The target was a DUF3795 domain-containing protein.

Target sequence: MDYVLDGYCGVYCGACPILLATKTGKLEEDQQCYGCKSEKPTGFCETCGIKACAINKEFEFCIQCNKLMACDLMLKFRSDTQYPYGQCVMKNMELIKEIGLPAWLEMQSKRWRCEKCGEPHSWYHETCSQCGQTVKDYKAEL

Starting minibinder sequence: SNPFYDSYLKKVLKAAENGDLEELKKLLREFLEEAKRRGVEPEETRAEYIAMISAALQILDKLN

Folding the sequences together gives this model.
């Protein structure tokens, strides 16, 4: 099963704790996620209004919508204190628009790795799980 | 946060500290099922699930 690491809303799925846990092989099948646009996303995607809207409008990313700046769904997502990584998604989409998806994915794959040992880490890691080195979490991207 | 999430987070962290992968998997499944039964909004459950997995993985990786 192939991982798809970009989401419609500007999330980089490659640093999502669920996706990283999926890669460990330690999750049951119904606990896994291979990415928002993958064949096996988390079950939460069935009720995700942002994904449904983007699919209906045939957008690859919400930044293609001329109403994005006033979109209530995105404003709610970006301000959710329980999901603070959501604060990063506008800058992500602006960069995707500027440099393209392939270049952005290459950048993101390097960004979410420990600078000392190369081990992938999530948006929320403050220390590398492999070597203990301090890593830059999502706050560095605000 | 809510007492339901806090109770599960505590158990998940304890299972992770003990390296008890089977208990961790069981707790994560129970959390998802109980959240549905309680009518917790799917977006809230998603945010909480992501947070629990993030914390558990950081603990588990230190044990290896």
């Amino acid at each position: 099963m192939d991982y798809v690491l970009d989401g419609y809303c500007g999330v980089y799925c490659g640093a999502c704790p669920i996706l990283l846990a999926t890669k460990t092989g330690k999750l049951e099948e119904d606990q896994q996620c291979y990415g928002c646009k993958s064949e096996k996303p988390t079950g939460f995607c069935e009720t995700c209004g942002i994904k449904a809207c983007a699919i209906n409008k045939e957008f690859e990313f919400c930044i293609q919508c001329n109403k994005l700046m006033a979109c209530d769904l995105m404003l709610k997502f970006r301000s959710d204190t329980q999901y603070p990584y959501g604060q990063c998604v506008m800058k992500n989409m602006e960069l995707i628009k500027e440099i393209g998806l392939p270049a952005w994915l290459e950048m993101q794959s390097k960004r979410w790795r420990c600078e000392k040992c190369g081990e992938p880490h999530s948006w929320y890691h403050e220390t590398c799980s492999q070597c203990g080195q301090t890593v830059k979490d999502y706050k560095a991207e605000l | 946060s809510n007492p339901f999430y806090d109770s599960y987070l505590k158990k998940v962290l304890k299972a992770a500290e003990n390296g008890d992968l089977e208990e961790l998997k069981k707790l994560l499944r129970e959390f998802l099922e109980e959240a549905k039964r309680r009518g917790v909004e799917p977006e809230e459950t998603r945010a909480e699930y992501i947070a629990m997995i993030s914390a558990a993985l950081q603990i588990l990786d230190k044990l290896n």

All structures and binding outcomes described here were computed, and none rests on an experimental measurement.

## Step 1: L21Y/Q58A

The substitutions L21Y/Q58A made the modelled interaction far weaker than that of the starting design, which remained the reference. Binder L21, in helix 2, had rested against target K26, and binder Q58, in helix 3, against target H125. The variant could not be placed reliably on the target, and neither substitution could be blamed alone.

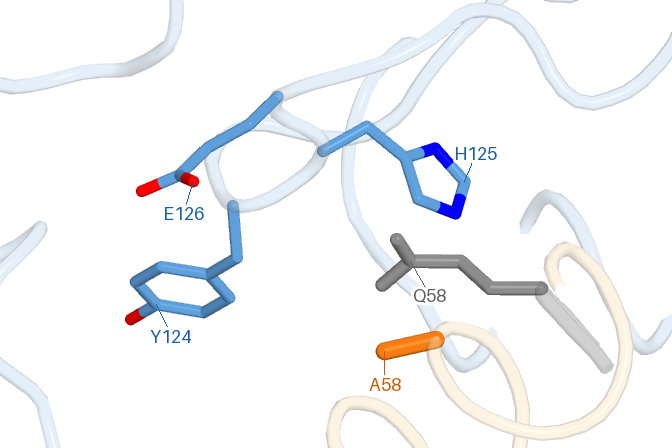
Q58A is shown beside target Y124, H125 and E126, with the old side chain in gray, the new one in orange and target residues in blue. Only one of the repeated predictions is pictured each time, with dashes for its possible hydrogen bonds; only those that persist from model to model count as bonds in the text.

## Step 2: E48L/D61L

With E48L/D61L, computed binding went down sharply. Binder E48 had formed a hydrogen bond with target Q82, and binder D61 one with target S129. Leucine side chains can make neither bond, but without a dependable model of the complex it was unclear whether either loss mattered.

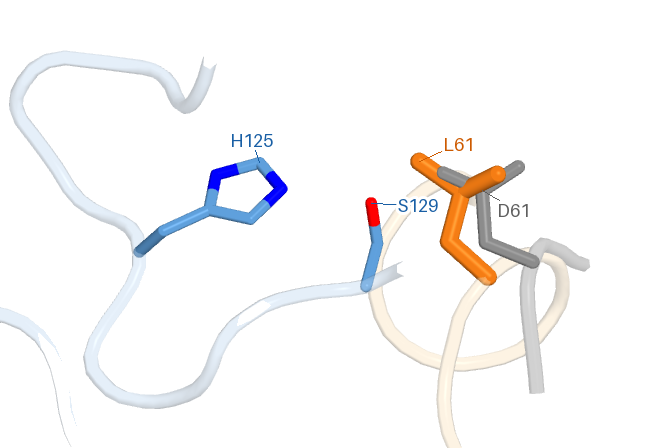
D61L is overlaid on the reference pose near target H125 and S129.

## Step 3: K25R/D61K

K25R/D61K was predicted to bind far better and became the reference. At binder position 25, arginine gave up the lysine's salt bridge with target E28 but still lay against that residue, kept the backbone hydrogen bond to target Q31 and added a bond to the backbone of target K26. At position 61, lysine traded the hydrogen bond with target S129 for a salt bridge with target E119, suggesting that a positive charge suited this acidic neighbour.

Elsewhere, binder R29 paired with target E28 and binder S54 engaged target S122 and Y124, while binder P42 left target T47. The gain could not be divided between the two substitutions.

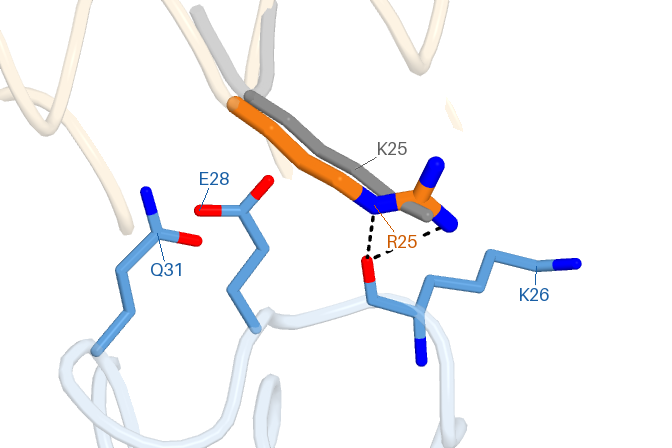
K25R appears with target K26, E28 and Q31.

## Step 4: E44S/Q58R

Predicted affinity decreased greatly with E44S/Q58R. In the reference, binder E44 touched target Q82, while binder Q58 lay against target H125 and S129 and hydrogen-bonded to target T127. A longer, charged arginine may have fitted this loop poorly, although no reliable pose emerged and the serine could also have contributed.

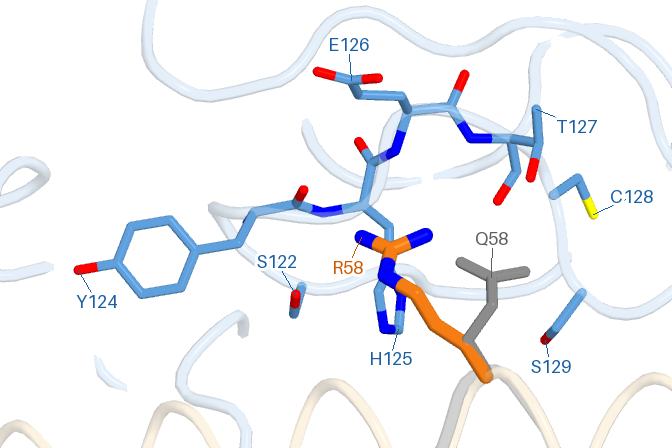
Q58R is superimposed on the reference pose beside target H125, T127 and S129.

## Step 5: R25L/P42I

R25L/P42I ranked far lower than the reference. Binder R25 had engaged target K26, E28 and Q31, whereas binder P42 only grazed target F44. Neither replacement held a steady contact, and the binder shifted, separating its R29, L32 and I53 from target E28, F44 and I18, respectively. Removing the arginine's polar anchor was a plausible cause, but it was not tested alone.

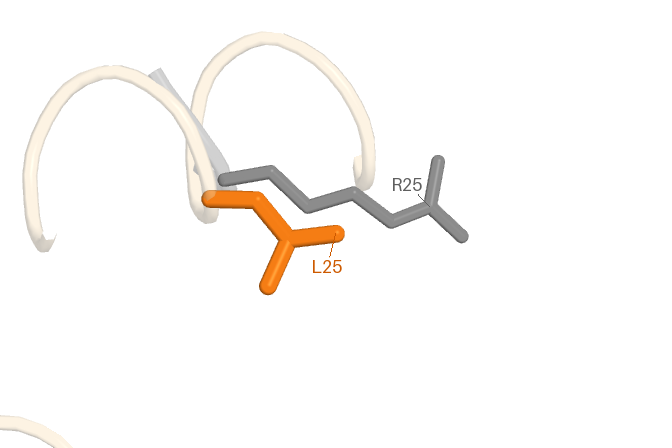
R25L is shown with the reference binder laid onto the variant's pose and no target residues drawn.

## Step 6: I50M/K62S

The modelled interaction became much weaker with I50M/K62S. Methionine at binder position 50 kept target P17, I18 and Y83 as neighbours but exchanged Y124 for W123; binder position 62 only brushed target S129 in either form. Although binder Y49 gained a hydrogen bond to the backbone of target Q31, binder I53 lost target I18, and binder S54 lost target S122 and Y124. The longer methionine may have disturbed the seating of helix 3.

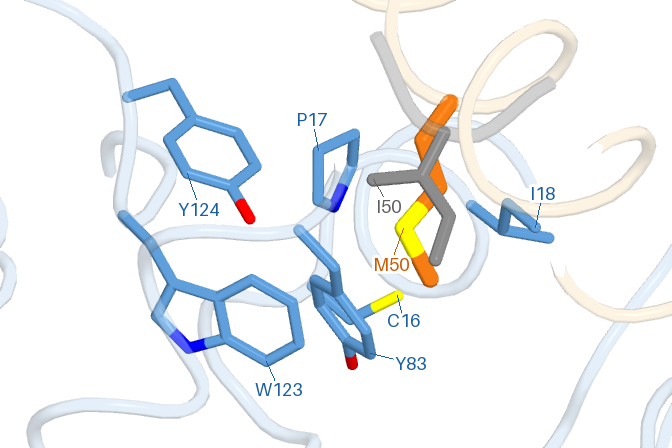
I50M is drawn among target P17, I18, Y83, W123 and Y124.

## Step 7: A47G/E48I

Computed binding went up with A47G/E48I, and both substitutions were carried forward. Glycine at binder position 47 retained little of the alanine's contact with target Q82 and Y83, while isoleucine at 48 replaced a hydrogen bond to target Q82 with packing. Binder R29 lost its salt bridge to target E28, and binder Q58 its contact with target S129. A better fit around target Q82 was possible, but the contacts did not clearly explain the gain.

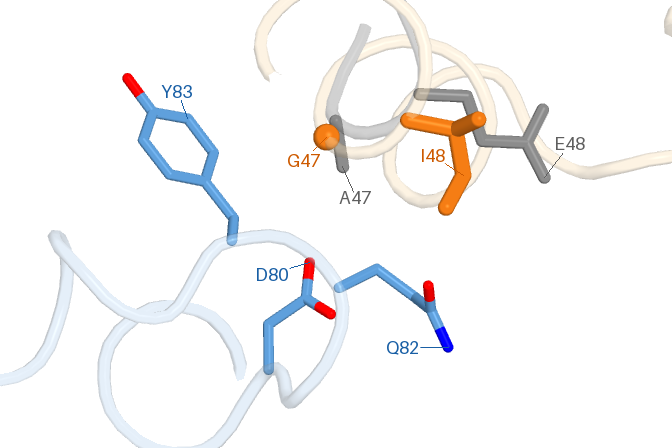
A47G/E48I is shown opposite target D80, Q82 and Y83.

## Step 8: R46I

The single substitution R46I was predicted to bind far worse. Binder R46 had lain against the aromatic rings of target F44 and Y83, and the variant had no trustworthy placement. Arginine offers reach and a flat, charged end that suits aromatic surfaces, and the short, branched isoleucine probably could not stand in for it.

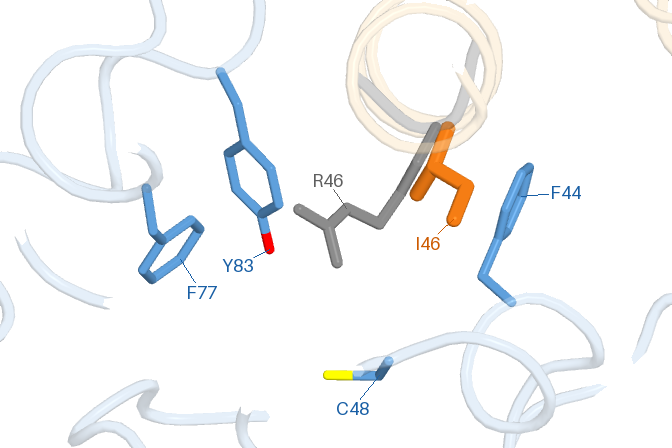
R46I is overlaid on the reference pose beside target F44, C48, F77 and Y83.

## Step 9: S54P/L57I

S54P/L57I brought a large decrease in predicted affinity. Binder S54 had touched target P17 and Y124 and hydrogen-bonded to target S122 and H125, while binder L57 sat against target L20, A21 and H125. The new contacts could not be assigned with confidence. Proline may have distorted the middle of helix 3, although the altered branching at position 57 could also have mattered.

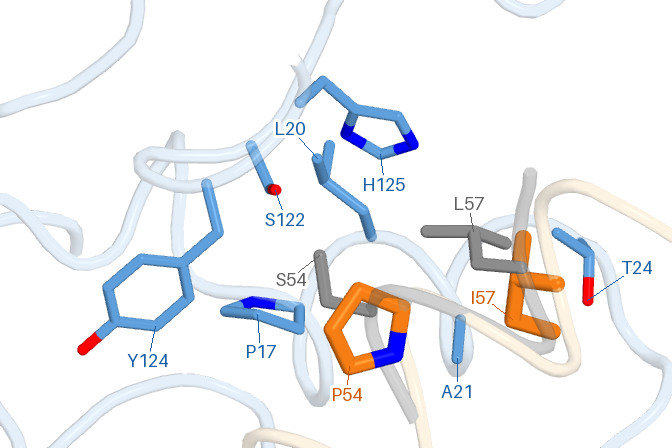
S54P/L57I appears with target P17, L20, A21, S122, Y124 and H125.

## Step 10: I50A/S54N

The pair I50A/S54N ranked lower than the reference. Alanine at binder position 50 reached target I18 but no longer P17 or Y83. Asparagine at 54 preserved the serine's contacts except the backbone hydrogen bond to target H125. Among other adjustments, binder R29 switched from target D30 to E28, and binder Q58 and K61 lost packing against target H125 and S129, respectively. Reduced hydrophobic cover at position 50 was a likely, though unisolated, contributor.

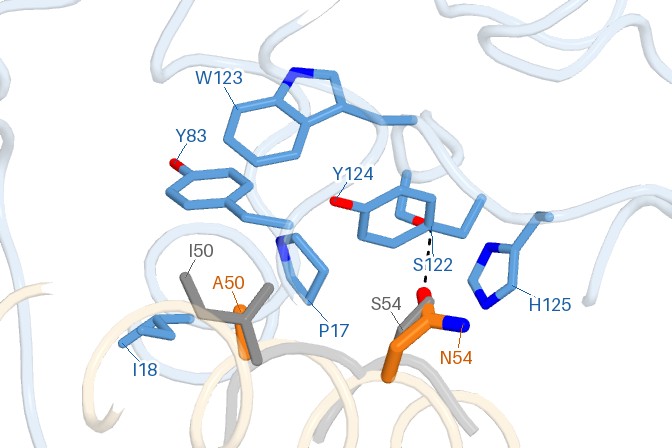
I50A/S54N is drawn with target P17, I18, Y83, S122, Y124 and H125.

## Step 11: Y49I/Q58N

Computed binding fell steeply with Y49I/Q58N. Binder Y49 had spanned target I18 and F44, and binder Q58 had touched target H125 and bonded to the backbone of target T127. Both replacements were shorter, and isoleucine may have been unable to cover the same surface as the ring. No credible pose was available to check this.

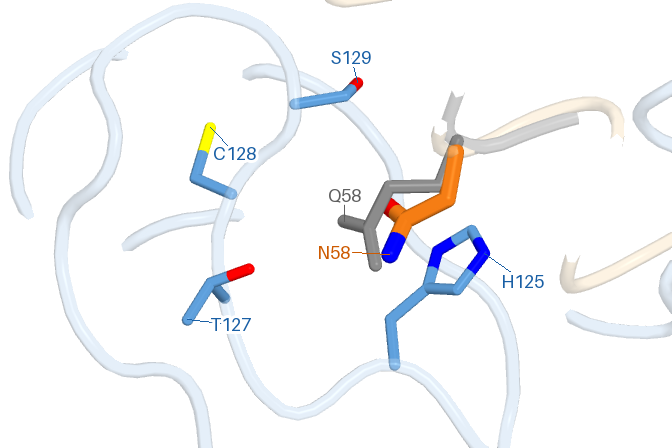
Q58N is laid onto the reference pose near target H125, T127, C128 and S129.

## Step 12: R25Y/S54W

R25Y/S54W left the modelled interaction far weaker. Tyrosine at binder position 25 still bonded to the backbone of target K26 and lay along target L27, E28 and Q31, but the backbone bond to Q31 disappeared. Tryptophan at 54 touched target P17, Y124 and H125 without any of the serine's hydrogen bonds. Binder P42 and R46 gained contacts while binder L21, T45 and I53 lost some, suggesting that the added bulk changed how the helices sat.

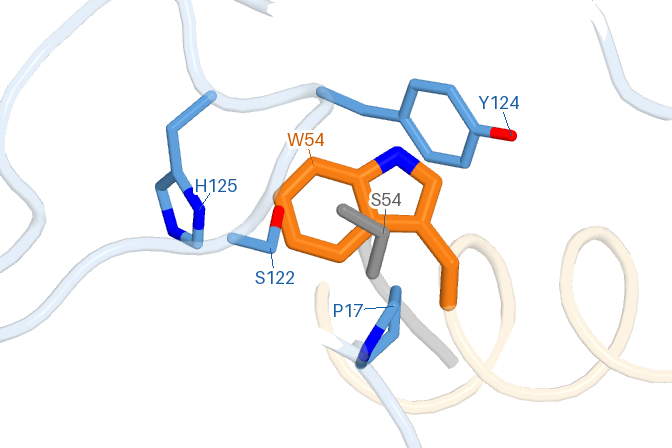
S54W is shown beside target P17, S122, Y124 and H125.

## Step 13: R46M

Predicted affinity decreased with R46M. Methionine at binder position 46 met target F44 and Y83 just as arginine had, so the contacts alone did not explain the decline. Together with the larger penalty for isoleucine, it suggested that a long, flexible chain supplied part of what was needed and arginine's charged end the rest.

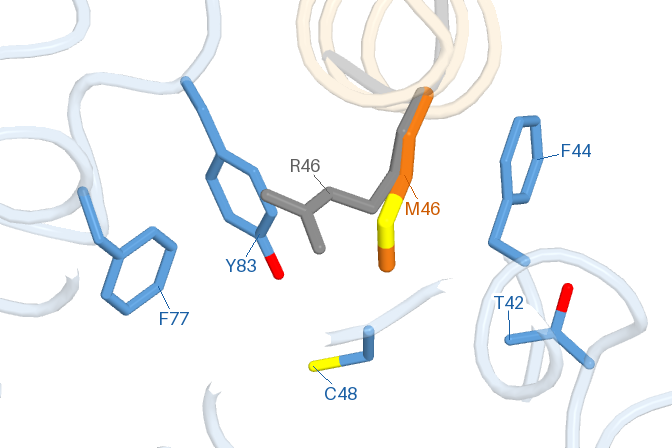
R46M appears among target T42, F44, C48, F77 and Y83.

## Step 14: I53V/S54A

I53V/S54A left computed binding essentially unchanged, and the reference was retained. Valine at binder position 53 still reached target P17 and I18. Alanine at 54 kept its packing against target P17 and Y124 and the backbone bond to target H125, losing only the hydroxyl's hydrogen bonds. Those bonds therefore appeared dispensable in this pairing, and a small, helix-compatible residue may have mattered more.

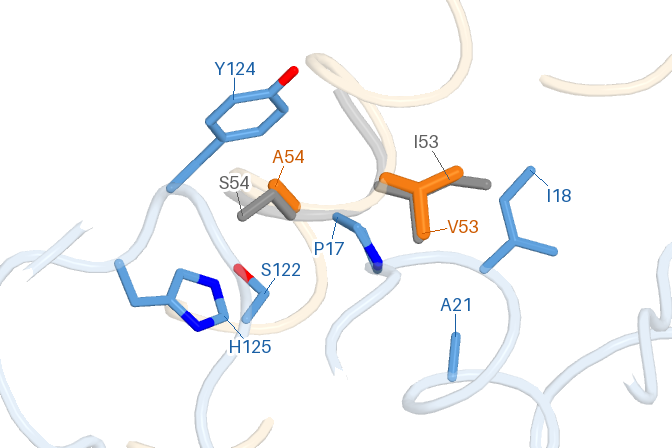
I53V/S54A is drawn with target P17, I18, S122, Y124 and H125.

## Step 15: Q58P

With Q58P the modelled interaction grew stronger, and this variant became the reference. Proline lost the hydrogen bond to the backbone of target T127 but rested against target H125 and S129. Binder L63 gained a backbone hydrogen bond to target K26, while binder K61 no longer touched target S129. Proline usually disrupts helices, but this close to the end of helix 3 it may have fitted the target loop and usefully redirected the binder's tail.

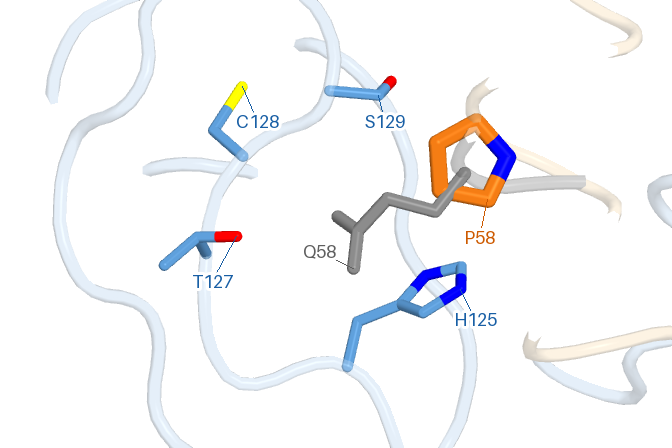
Q58P is shown next to target H125, T127, C128 and S129.

## Step 16: L32I/P42M

L32I/P42M ranked about level with the reference and was not adopted. Isoleucine at binder position 32 preserved the leucine's contact with target F44, and methionine at 42 settled against the same ring, which proline had only skimmed. The extra packing brought no evident net benefit.

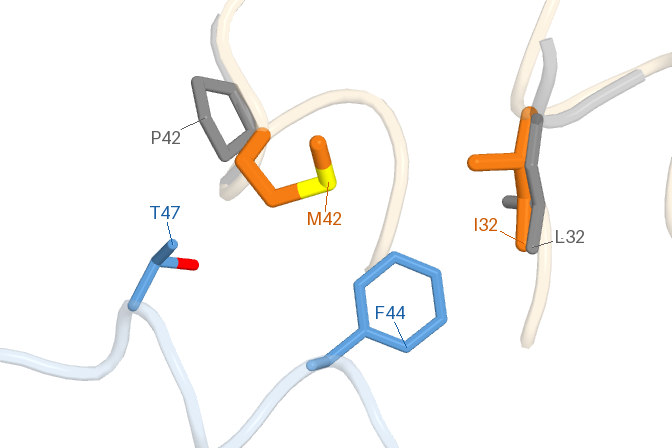
L32I/P42M appears beside target F44 and T47.

## Step 17: L32Q

The L32Q variant was predicted to bind worse. Glutamine still touched target F44, but binder T45 lost its contact with that ring and binder E44 parted from target Q82. Since isoleucine had been tolerated in the preceding pair, the aromatic surface seemed to prefer a nonpolar partner at binder position 32.

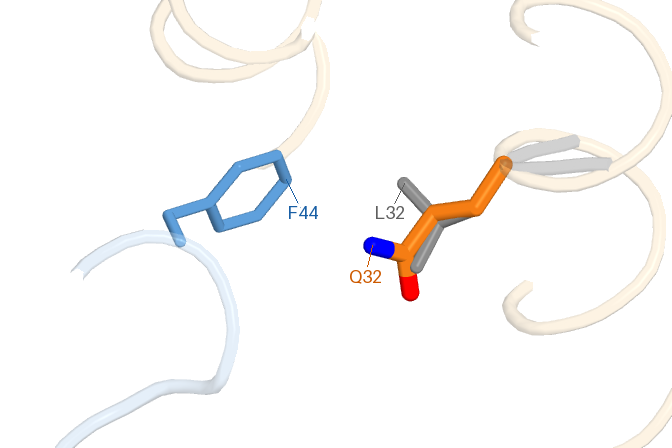
L32Q is drawn with target F44.

## Step 18: L57A

L57A sent computed binding down sharply. Binder L57 had lain against target L20, A21 and H125, whereas alanine scarcely reached even H125. Binder L60 also lost its packing against target K26, and a restored salt bridge between binder R29 and target E28 did not compensate. The leucine's nonpolar bulk probably served as an anchor between the target's helix and loop.

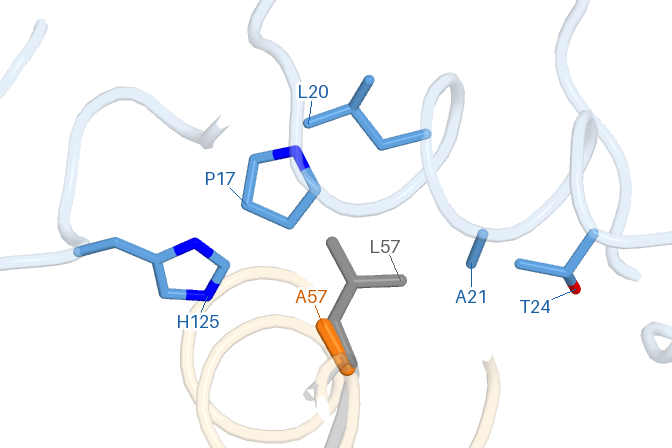
L57A is shown among target P17, L20, A21, T24 and H125.

## Step 19: E44A/L60Y

E44A/L60Y ranked lower than the reference. Alanine at binder position 44 kept only a marginal contact with target Q82. Tyrosine at 60 spread across target A21, T24, K26 and L27, but the backbone hydrogen bond to K26 was lost. Binder Y5 and R29 gained contacts, while binder R25 lost its bond to target Q31, and binder L32 and P58 left target F44 and H125, respectively. The larger ring may have gained local packing at the expense of the wider fit, though its effect was not isolated.

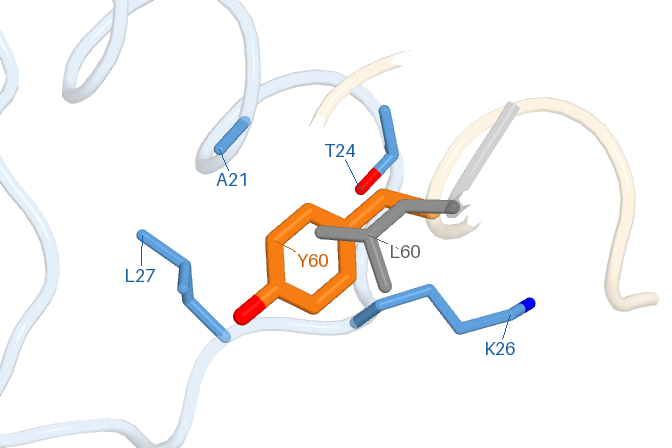
L60Y appears with target A21, T24, K26 and L27.

## The final design and the target's preferences

The best design was the reference established in step 15. It carried K25R/A47G/E48I/Q58P/D61K, had a confidently modelled interface and was predicted to bind far better than the starting design.

Final sequence: SNPFYDSYLKKVLKAAENGDLEELRKLLREFLEEAKRRGVEPEETRGIYIAMISAALPILKKLN

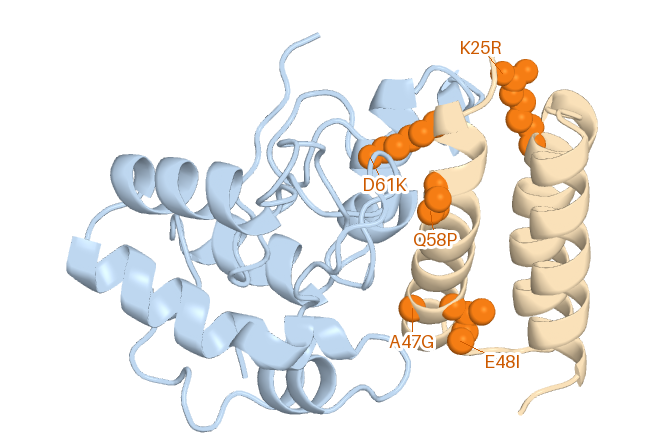
The final complex is shown with the target in pale blue, the binder in pale orange and the side chains that differ from the start as orange spheres.

The predictions favored an interface carried mainly by binder helix 3. Single substitutions gave the clearest support for a bulky aliphatic L57 against target L20, A21 and H125, a long, charged R46 against target F44 and Y83, a compact P58 beside target H125 and S129 and, in helix 2, a nonpolar residue 32 on target F44.

Paired substitutions pointed, less certainly, to an aromatic binder Y49 and branched hydrophobic residues at 50 and 53 over the patch around target I18, a small serine or alanine at 54, and binder G47 with I48 near target Q82. At the polar edges, the models favored binder R25 bonded to the backbone of target K26, together with binder K61 paired with target E119.

The predictions argued against truncating binder position 57, replacing the arginine at 46 with a nonpolar residue, or making 32 polar. Variants that resized position 50, removed the ring at 49, replaced the arginine at 25, enlarged 60, or put proline or a larger residue at 54 also ranked lower, although each carried a second substitution.